# Mutating a minibinder against a Dipteronia S-protein homolog

The target is an S-protein homolog from Dipteronia: MDMGLNLKLFHVILVMTSIFKVTLAGWNTKNTLVIQNSFRSNANSLYVHCKSDGDGHDLGEHWLAAGQKLSWSFHLSFWSSTSYHCYVQWANKKKYFVAFNDSIYKCCDNNESLTWFVGNRALLALNQKKDGKNRFIIQLDWLDH

The starting minibinder is: MNEYEIFEVMVDIAKEIEGKDLVDQGEVSKRYLDDGVETLEIKYREEDGKKIMTLDVKYDGEEYENTFILN

Predicted complex (target, then binder):
């Protein structure tokens, strides 16, 4: 009589263990975001302020000299989507943009890191497609300048 | 050159060839090929009444593509 109950408990434990392992693997994946000042001279200090939408993670205000980077890492949220918004300002220009969300994570090979370059001609990140060509995700392009 | 600097080169190419005939575009292209661009391909199409240029650039063994909307 107890054999049927023990077999059901074994199946439940197996399923729970499998779900737990898959969940832990996804939750442990580290994602790195970088904002880089890509101006050629220090006369173009870059103001950067990035925040997460859901968990109140606020990276604070940063001023980047030419060639400097703001970098941070995070794990994907188990229960909700992870997203970051950034505000950047330099000279007389400014931009709000989504630096990370589910769409960006899926479209770009972000298993390691994603870098946003900010310069006179664009705010962009690299997107390498299956065909081996590098393409750009552009928030601001040469047509706006 | 990093990825941003490659994009800047592609913008420069697009701006220099915009509105030129094929002979002049060839002269512009030659300058960039002499200056370290390994391959350069320029394609034109019209989409929804807009003129579109696609540049394909090879630099340092890597291929880059961008699309520009022309006036």
């Amino acid at each position: 009589m107890d054999m049927g109950l023990n077999l059901k408990l074994f199946h439940v434990i197996l399923v729970m263990t499998s779900i737990f392992k898959v969940t832990l693997a996804g939750w442990n994946t580290k994602n790195t975001l970088v904002i880089q000042n890509s101006f050629r001279s220090n006369a173009n200090s870059l103001y950067v302020h990035c925040k997460s939408d859901g968990d109140g993670h606020d990276l604070g205000e940063h001023w980047l000299a030419a060639g400097q980077k703001l970098s941070w890492s995070f794990h994907l949220s188990f229960w909700s989507s992870t997203s970051y918004h950034c505000y950047v300002q330099w000279a007389n220009k400014k931009k709000y943009f989504v630096a990370f969300n589910d769409s960006i994570y899926k479209c770009c090979d972000n298993n390691e890191s994603l870098t946003w370059f900010v310069g006179n001609r664009a705010l962009l990140a690299l997107n390498q497609k299956k065909d081996g060509k590098n393409r750009f995700i552009i928030q601001l392009d040469w047509l706006d300048h | 050159m990093n990825e941003y600097e490659i994009f800047e080169v592609m913008v420069d190419i697009a701006k220099e060839i915009e509105g030129k005939d094929l002979v002049d575009q060839g002269e512009v292209s030659k300058r960039y090929l002499d200056d370290g661009v390994e391959t350069l391909e320029i394609k034109y199409r019209e989409e929804d009444g807009k003129k579109i240029m696609t540049l394909d650039v090879k630099y340092d063994g890597e291929e880059y593509e961008n699309t520009f909307i022309l006036n």

Every structure and outcome here is computed, with each effect judged by comparing predicted interfaces rather than by measurement.

## E65A

The binder's E65, on strand 3, forms salt bridges with the target's K133 and R135 and pairs its backbone with N134. Is E65A likely to gain or lose affinity?

It is predicted to lose a great deal, and no reliable bound arrangement emerges. Alanine can still make backbone hydrogen bonds, so the loss probably lies in the side chain's charge or bulk.

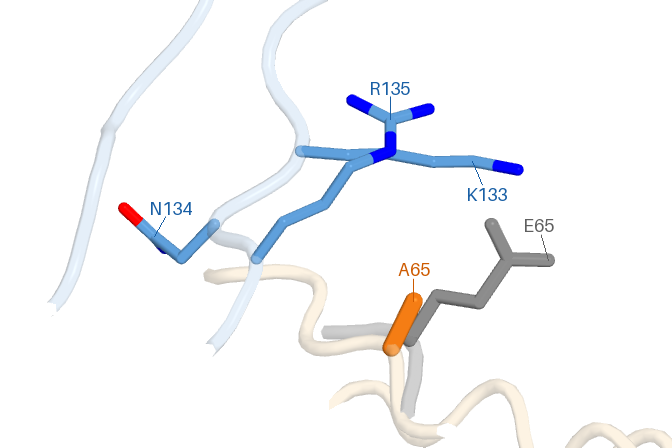
E65A, with the old side chain in gray, the new one in orange and the target's K133, N134 and R135 in blue. These views use one predicted model apiece and draw its polar contacts as dashes; the text counts only contacts that most of the models share.

## F7S/E18D

On binder helix 1, F7 rests against the target's A122, L124, F136 and I138, while loop residue E18 makes no lasting contact. Does F7S/E18D outperform the starting design?

No, it is predicted to do far worse, with its placement uncertain. Small, polar serine probably leaves that hydrophobic patch uncovered, though E18D may contribute.

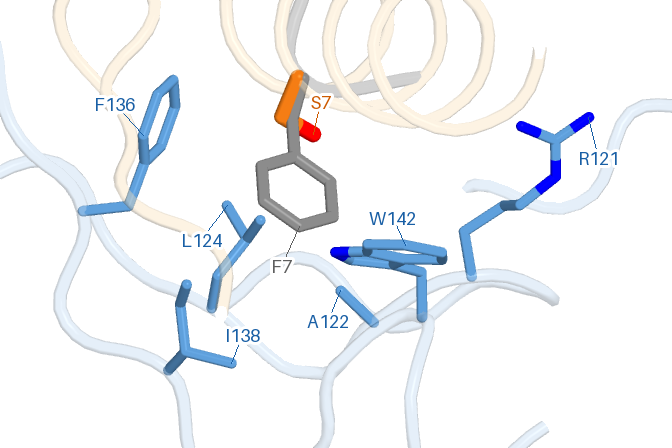
F7S, laid onto the earlier pose, near the target's A122, L124, F136 and I138.

## F7Y/E63K

Besides F7 on its hydrophobic patch, this mutant changes E63 of binder strand 3, which touches the target's K133 and hydrogen-bonds to N134. Would F7Y/E63K strengthen binding?

No, modelled binding weakens sharply, and the complex is poorly defined. Tyrosine may bury a hydroxyl among nonpolar groups, or the new lysine may repel K133; we cannot separate the two.

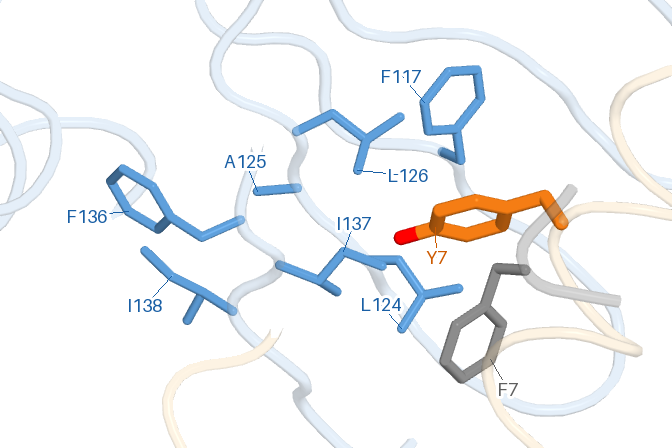
F7Y near the target's L124, L126, F136 and I138.

## F7M/D12W

Further along the helix from F7, the binder's D12 forms a salt bridge with the target's R121. What does F7M/D12W do to affinity?

It greatly lowers predicted affinity and leaves no dependable binding mode. Methionine lacks a flat ring and tryptophan cannot keep the salt bridge, so either could be responsible.

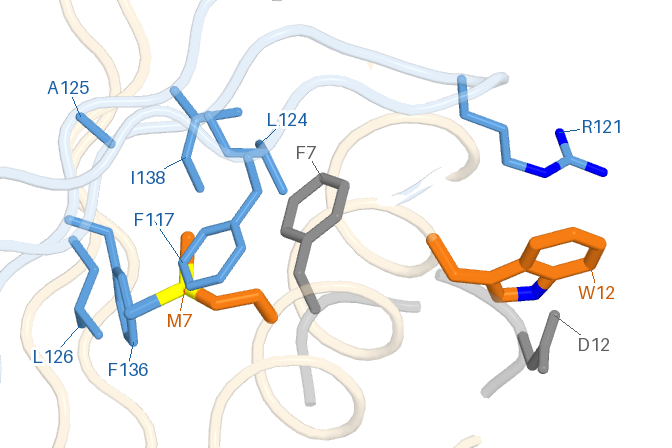
F7M/D12W with the target's R121, L124, F136 and I138.

## F7V/V11I

The binder's V11, one turn beyond F7, only grazes the target's R121. How does predicted affinity change with F7V/V11I?

It falls, and the binder cannot be placed with confidence. Valine may be too short to cover the patch as phenylalanine does, and any effect of isoleucine is not enough to compensate.

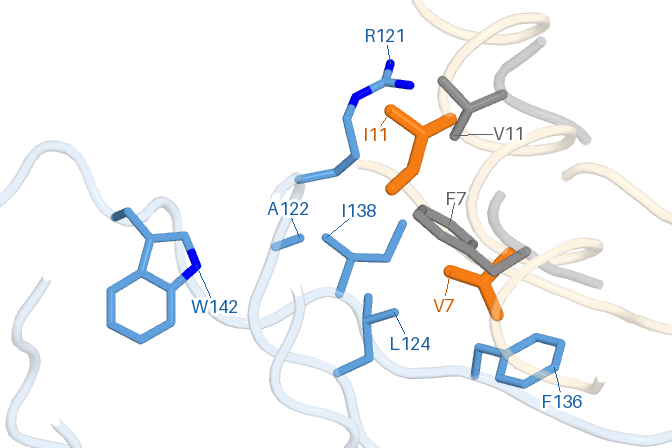
F7V/V11I with the target's R121, A122, L124 and F136.

## D12M/D56E

The binder's D12 pairs with the target's R121, and D56, on strand 2, with the target's K133. Should we expect D12M/D56E to gain or lose affinity?

We should expect a loss. E56 keeps the bridge to K133, but M12 has no stable partner. The missing bridge to R121 is a plausible cause, although neither mutation is tried alone.

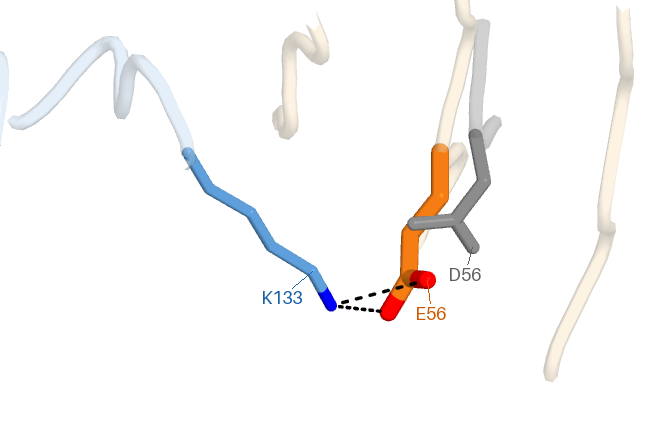
D56E beside the target's K133.

## Y4F

On binder helix 1, Y4 nestles among the target's S38, F117, G119, A122 and L124 and hydrogen-bonds to the backbone of N120, R121 and A122. Does Y4F beat the starting design, still the best design so far?

No, it is predicted to underperform, and its position on the target becomes doubtful. Only the hydroxyl is removed, which suggests that its hydrogen bonds help anchor the helix.

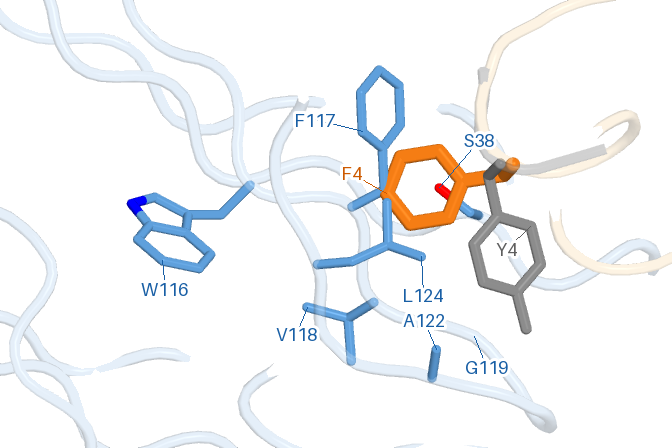
Y4F, laid onto the earlier pose, near the target's S38, F117, G119, A122 and L124.

## Y4D/Y64T

This mutant replaces both Y4 and the binder's Y64, which lies on strand 3 against the target's N134 and F136. Would Y4D/Y64T bind more tightly?

No, predicted binding is much weaker, with no convincing complex. Both replacements give up aromatic surface, and aspartate is probably too short to reach Y4's backbone partners. Their shares of the loss are unknown.

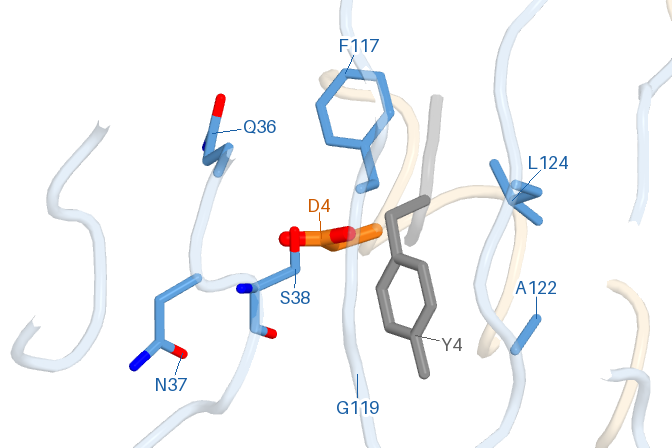
Y4D, laid onto the earlier pose, near the target's S38, F117, A122 and L124.

## F7E

Now the binder's F7, lying against the target's A122, L124, F136 and I138, changes alone. What does F7E do to affinity?

Computed affinity drops steeply, and no trustworthy arrangement remains. Burying a carboxylate against nonpolar side chains is costly, the likely reason that this one mutation is enough.

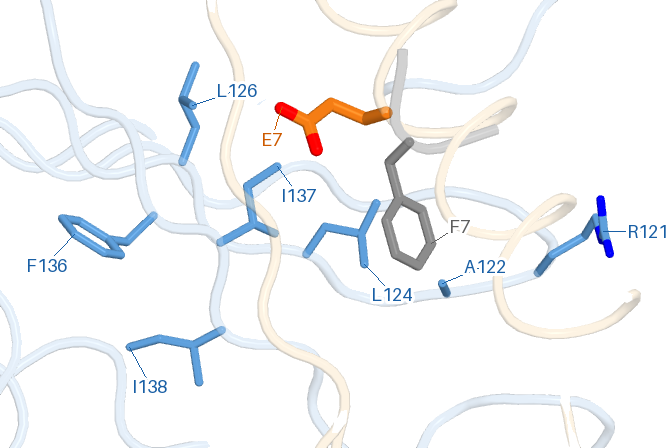
F7E near the target's A122, L124, F136 and I138.

## E3A

Near the start of binder helix 1, E3 leans on the target's F117 and L126. Which way does predicted affinity move with E3A?

It rises, and this mutant becomes the best design so far. A3 touches the same residues, presumably benefiting because it brings no charge to their hydrophobic surface.

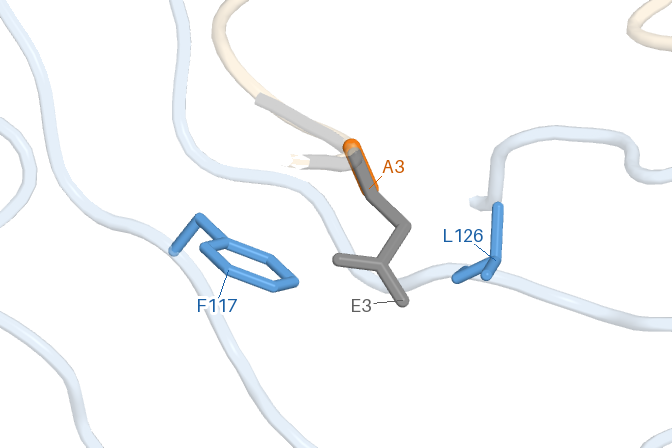
E3A beside the target's F117 and L126.

## F7W

With A3 in place, the binder's F7 still occupies the patch around the target's L124 and F136. Is F7W likely to gain or lose affinity?

It is predicted to gain, and it is carried forward. W7 keeps A122, L124 and F136, gives up I138, and reaches R121 and Q139. The binder's E5 gains a salt bridge to the target's R40, while its A3 loses L126 and its M10 loses F136. The broader ring probably covers the patch more fully, offering a large, mostly nonpolar face.

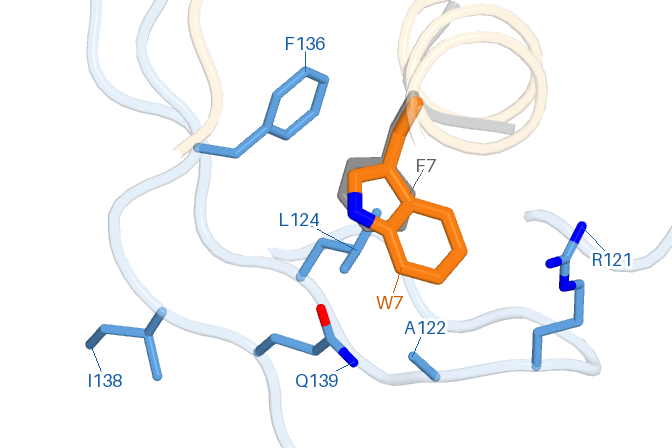
F7W with the target's R121, A122, L124, F136 and Q139.

## D21S

The binder's D21 sits in a loop with no persistent target contact. Does D21S outperform the best design so far?

No, predicted performance is on par, so D21 stays. The binder's M10 regains the target's F136, but S21 remains away from the interface, which probably explains the indifference.

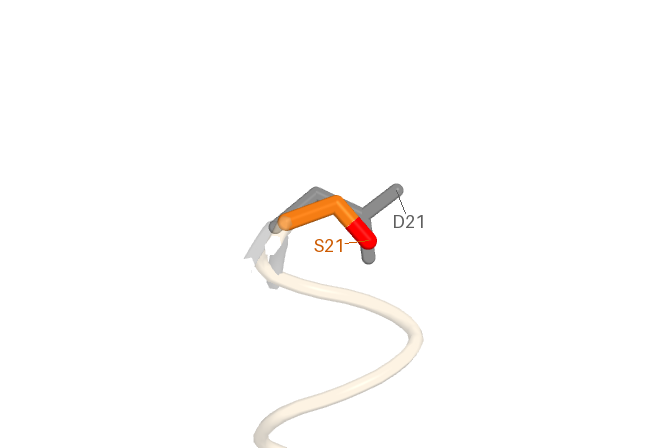
D21S, with no target residue close enough to draw.

## N66M

On binder strand 3, N66 lies against the target's F136. If the binder carried N66M, would binding get stronger?

No, it is predicted to weaken. M66 still touches F136, as does the binder's M10, so the contacts do not explain the loss. A more hydrophobic side chain is no guarantee of a better fit.

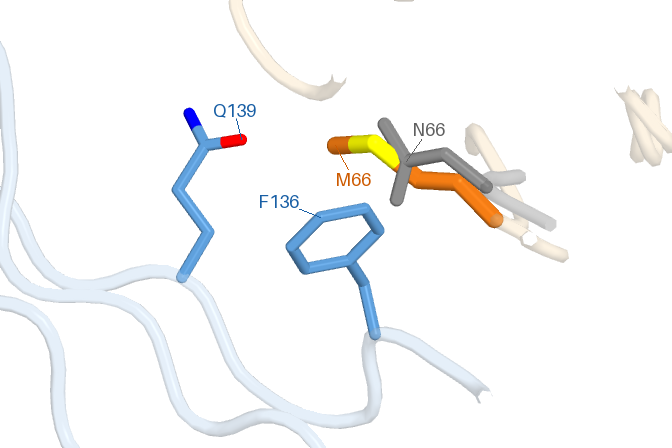
N66M near the target's F136 and Q139.

## E65Y

The binder's E65 bridges to the target's K133 and R135, and its backbone now pairs with N134 and F136. What does E65Y do to affinity?

Nothing meaningful: predicted affinity holds, and E65 is retained. Y65 keeps the backbone pairing and lies against R135 without the salt bridges. The binder's Y64 and M10 gain the target's L126 and F136, respectively, while its D12 loses R121. Given alanine's result in the starting design, enough bulk to reach R135 may matter more than charge.

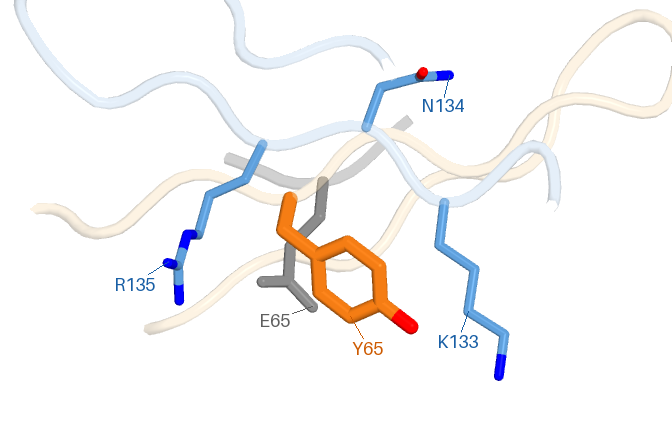
E65Y with the target's K133, N134 and R135.

## E8Q

On binder helix 1, E8 forms salt bridges with the target's R40 and R121. What happens to predicted affinity with E8Q?

It falls, so E8 stays. Q8 loses both bridges and only brushes R121. Since glutamine is nearly glutamate's size, the negative charge is probably what counts.

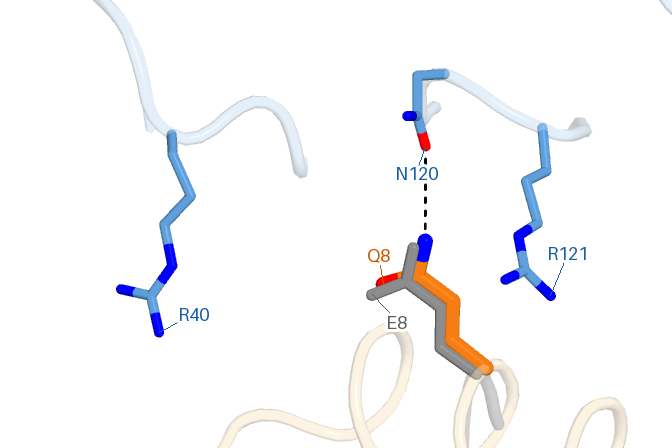
E8Q near the target's R40, N120 and R121.

## T39S/E41K

Neither T39 nor E41, both on binder strand 1, keeps any regular contact with the target. Is T39S/E41K likely to gain or lose affinity?

It is predicted to gain, and both mutations join the best design so far. The new residues also stay off the target. The binder's M10 and Y64 pick up the target's F136 and L126, but they also did so with E65Y for no gain, so the contacts leave this result unexplained.

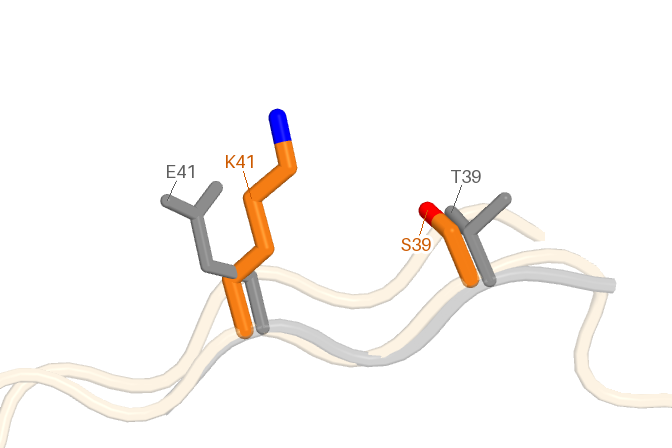
T39S/E41K, with no target residue close enough to draw.

## E8Q with S39 and K41

In this updated binder, E8 still pairs with the target's R40 and R121. Does E8Q outperform the best design so far in this setting?

No, it is again predicted to underperform. Q8 holds no lasting target contact, which supports the inference that these arginines favor an acidic partner.

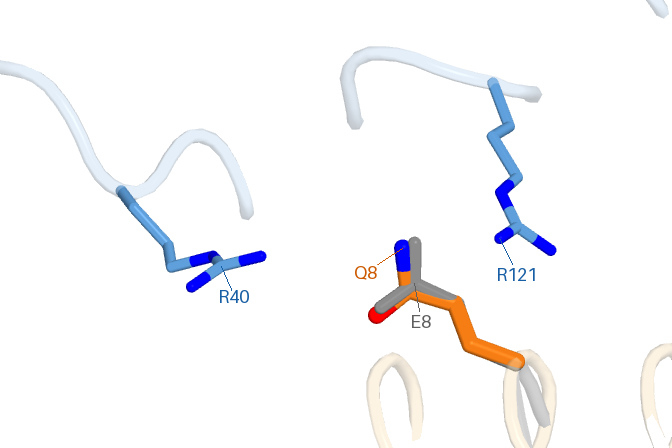
E8Q near the target's R40 and R121.

## A3P

The binder's A3 now touches only the target's F117. Would A3P make binding stronger?

Yes, modelled binding strengthens, and the mutation is kept. P3 contacts both F117 and L126. Proline is often tolerated in a helix's first turn, and its ring probably adds nonpolar surface without restoring glutamate's charge.

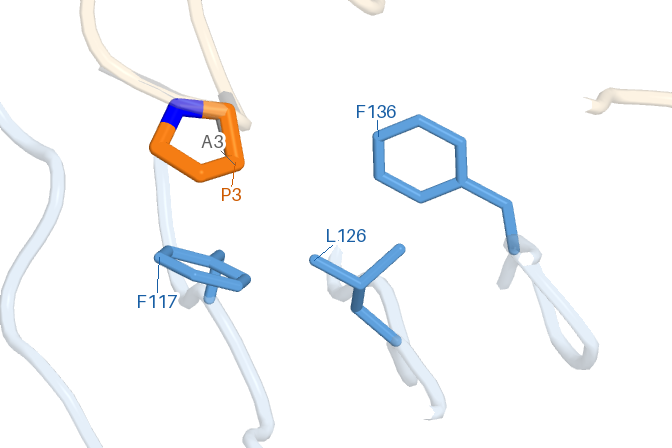
A3P with the target's F117, L126 and F136.

## What this target wants from a binder

The overall best carries E3P/F7W/T39S/E41K and is predicted to bind far better than the start, with a confidently modelled interface.

Its sequence is: MNPYEIWEVMVDIAKEIEGKDLVDQGEVSKRYLDDGVESLKIKYREEDGKKIMTLDVKYDGEEYENTFILN

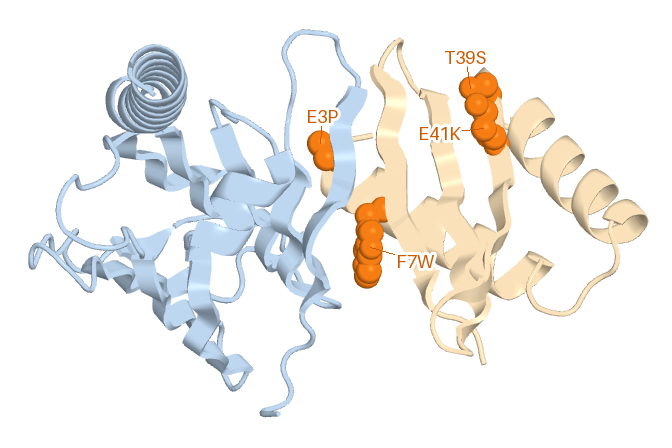
The final complex, with the target in pale blue, the binder in pale orange and side chains that differ from the start as orange spheres.

On binder helix 1, the predictions favor a small nonpolar residue at position 3, best of all proline, against the target's F117 and L126. They favor tyrosine at 4, bonding to the target's backbone from N120 to A122, and tryptophan at 7, covering A122, L124 and F136 and hydrogen-bonding to Q139. Glutamate suits position 8, between the target's R40 and R121.

On binder strand 3, they favor backbone pairing of positions 63 and 65 with the target's stretch from G132 to F136. Position 65 appears to need a substantial side chain against R135, either glutamate or tyrosine. Y64 and N66 both lie against the target's F136, and asparagine is preferred to methionine at 66.

The predictions argue against removing Y4's hydroxyl, neutralizing E8, trimming E65 to alanine, or placing an acid at position 7. Smaller residues and tyrosine at 7 also look risky, though each was tried only alongside another mutation.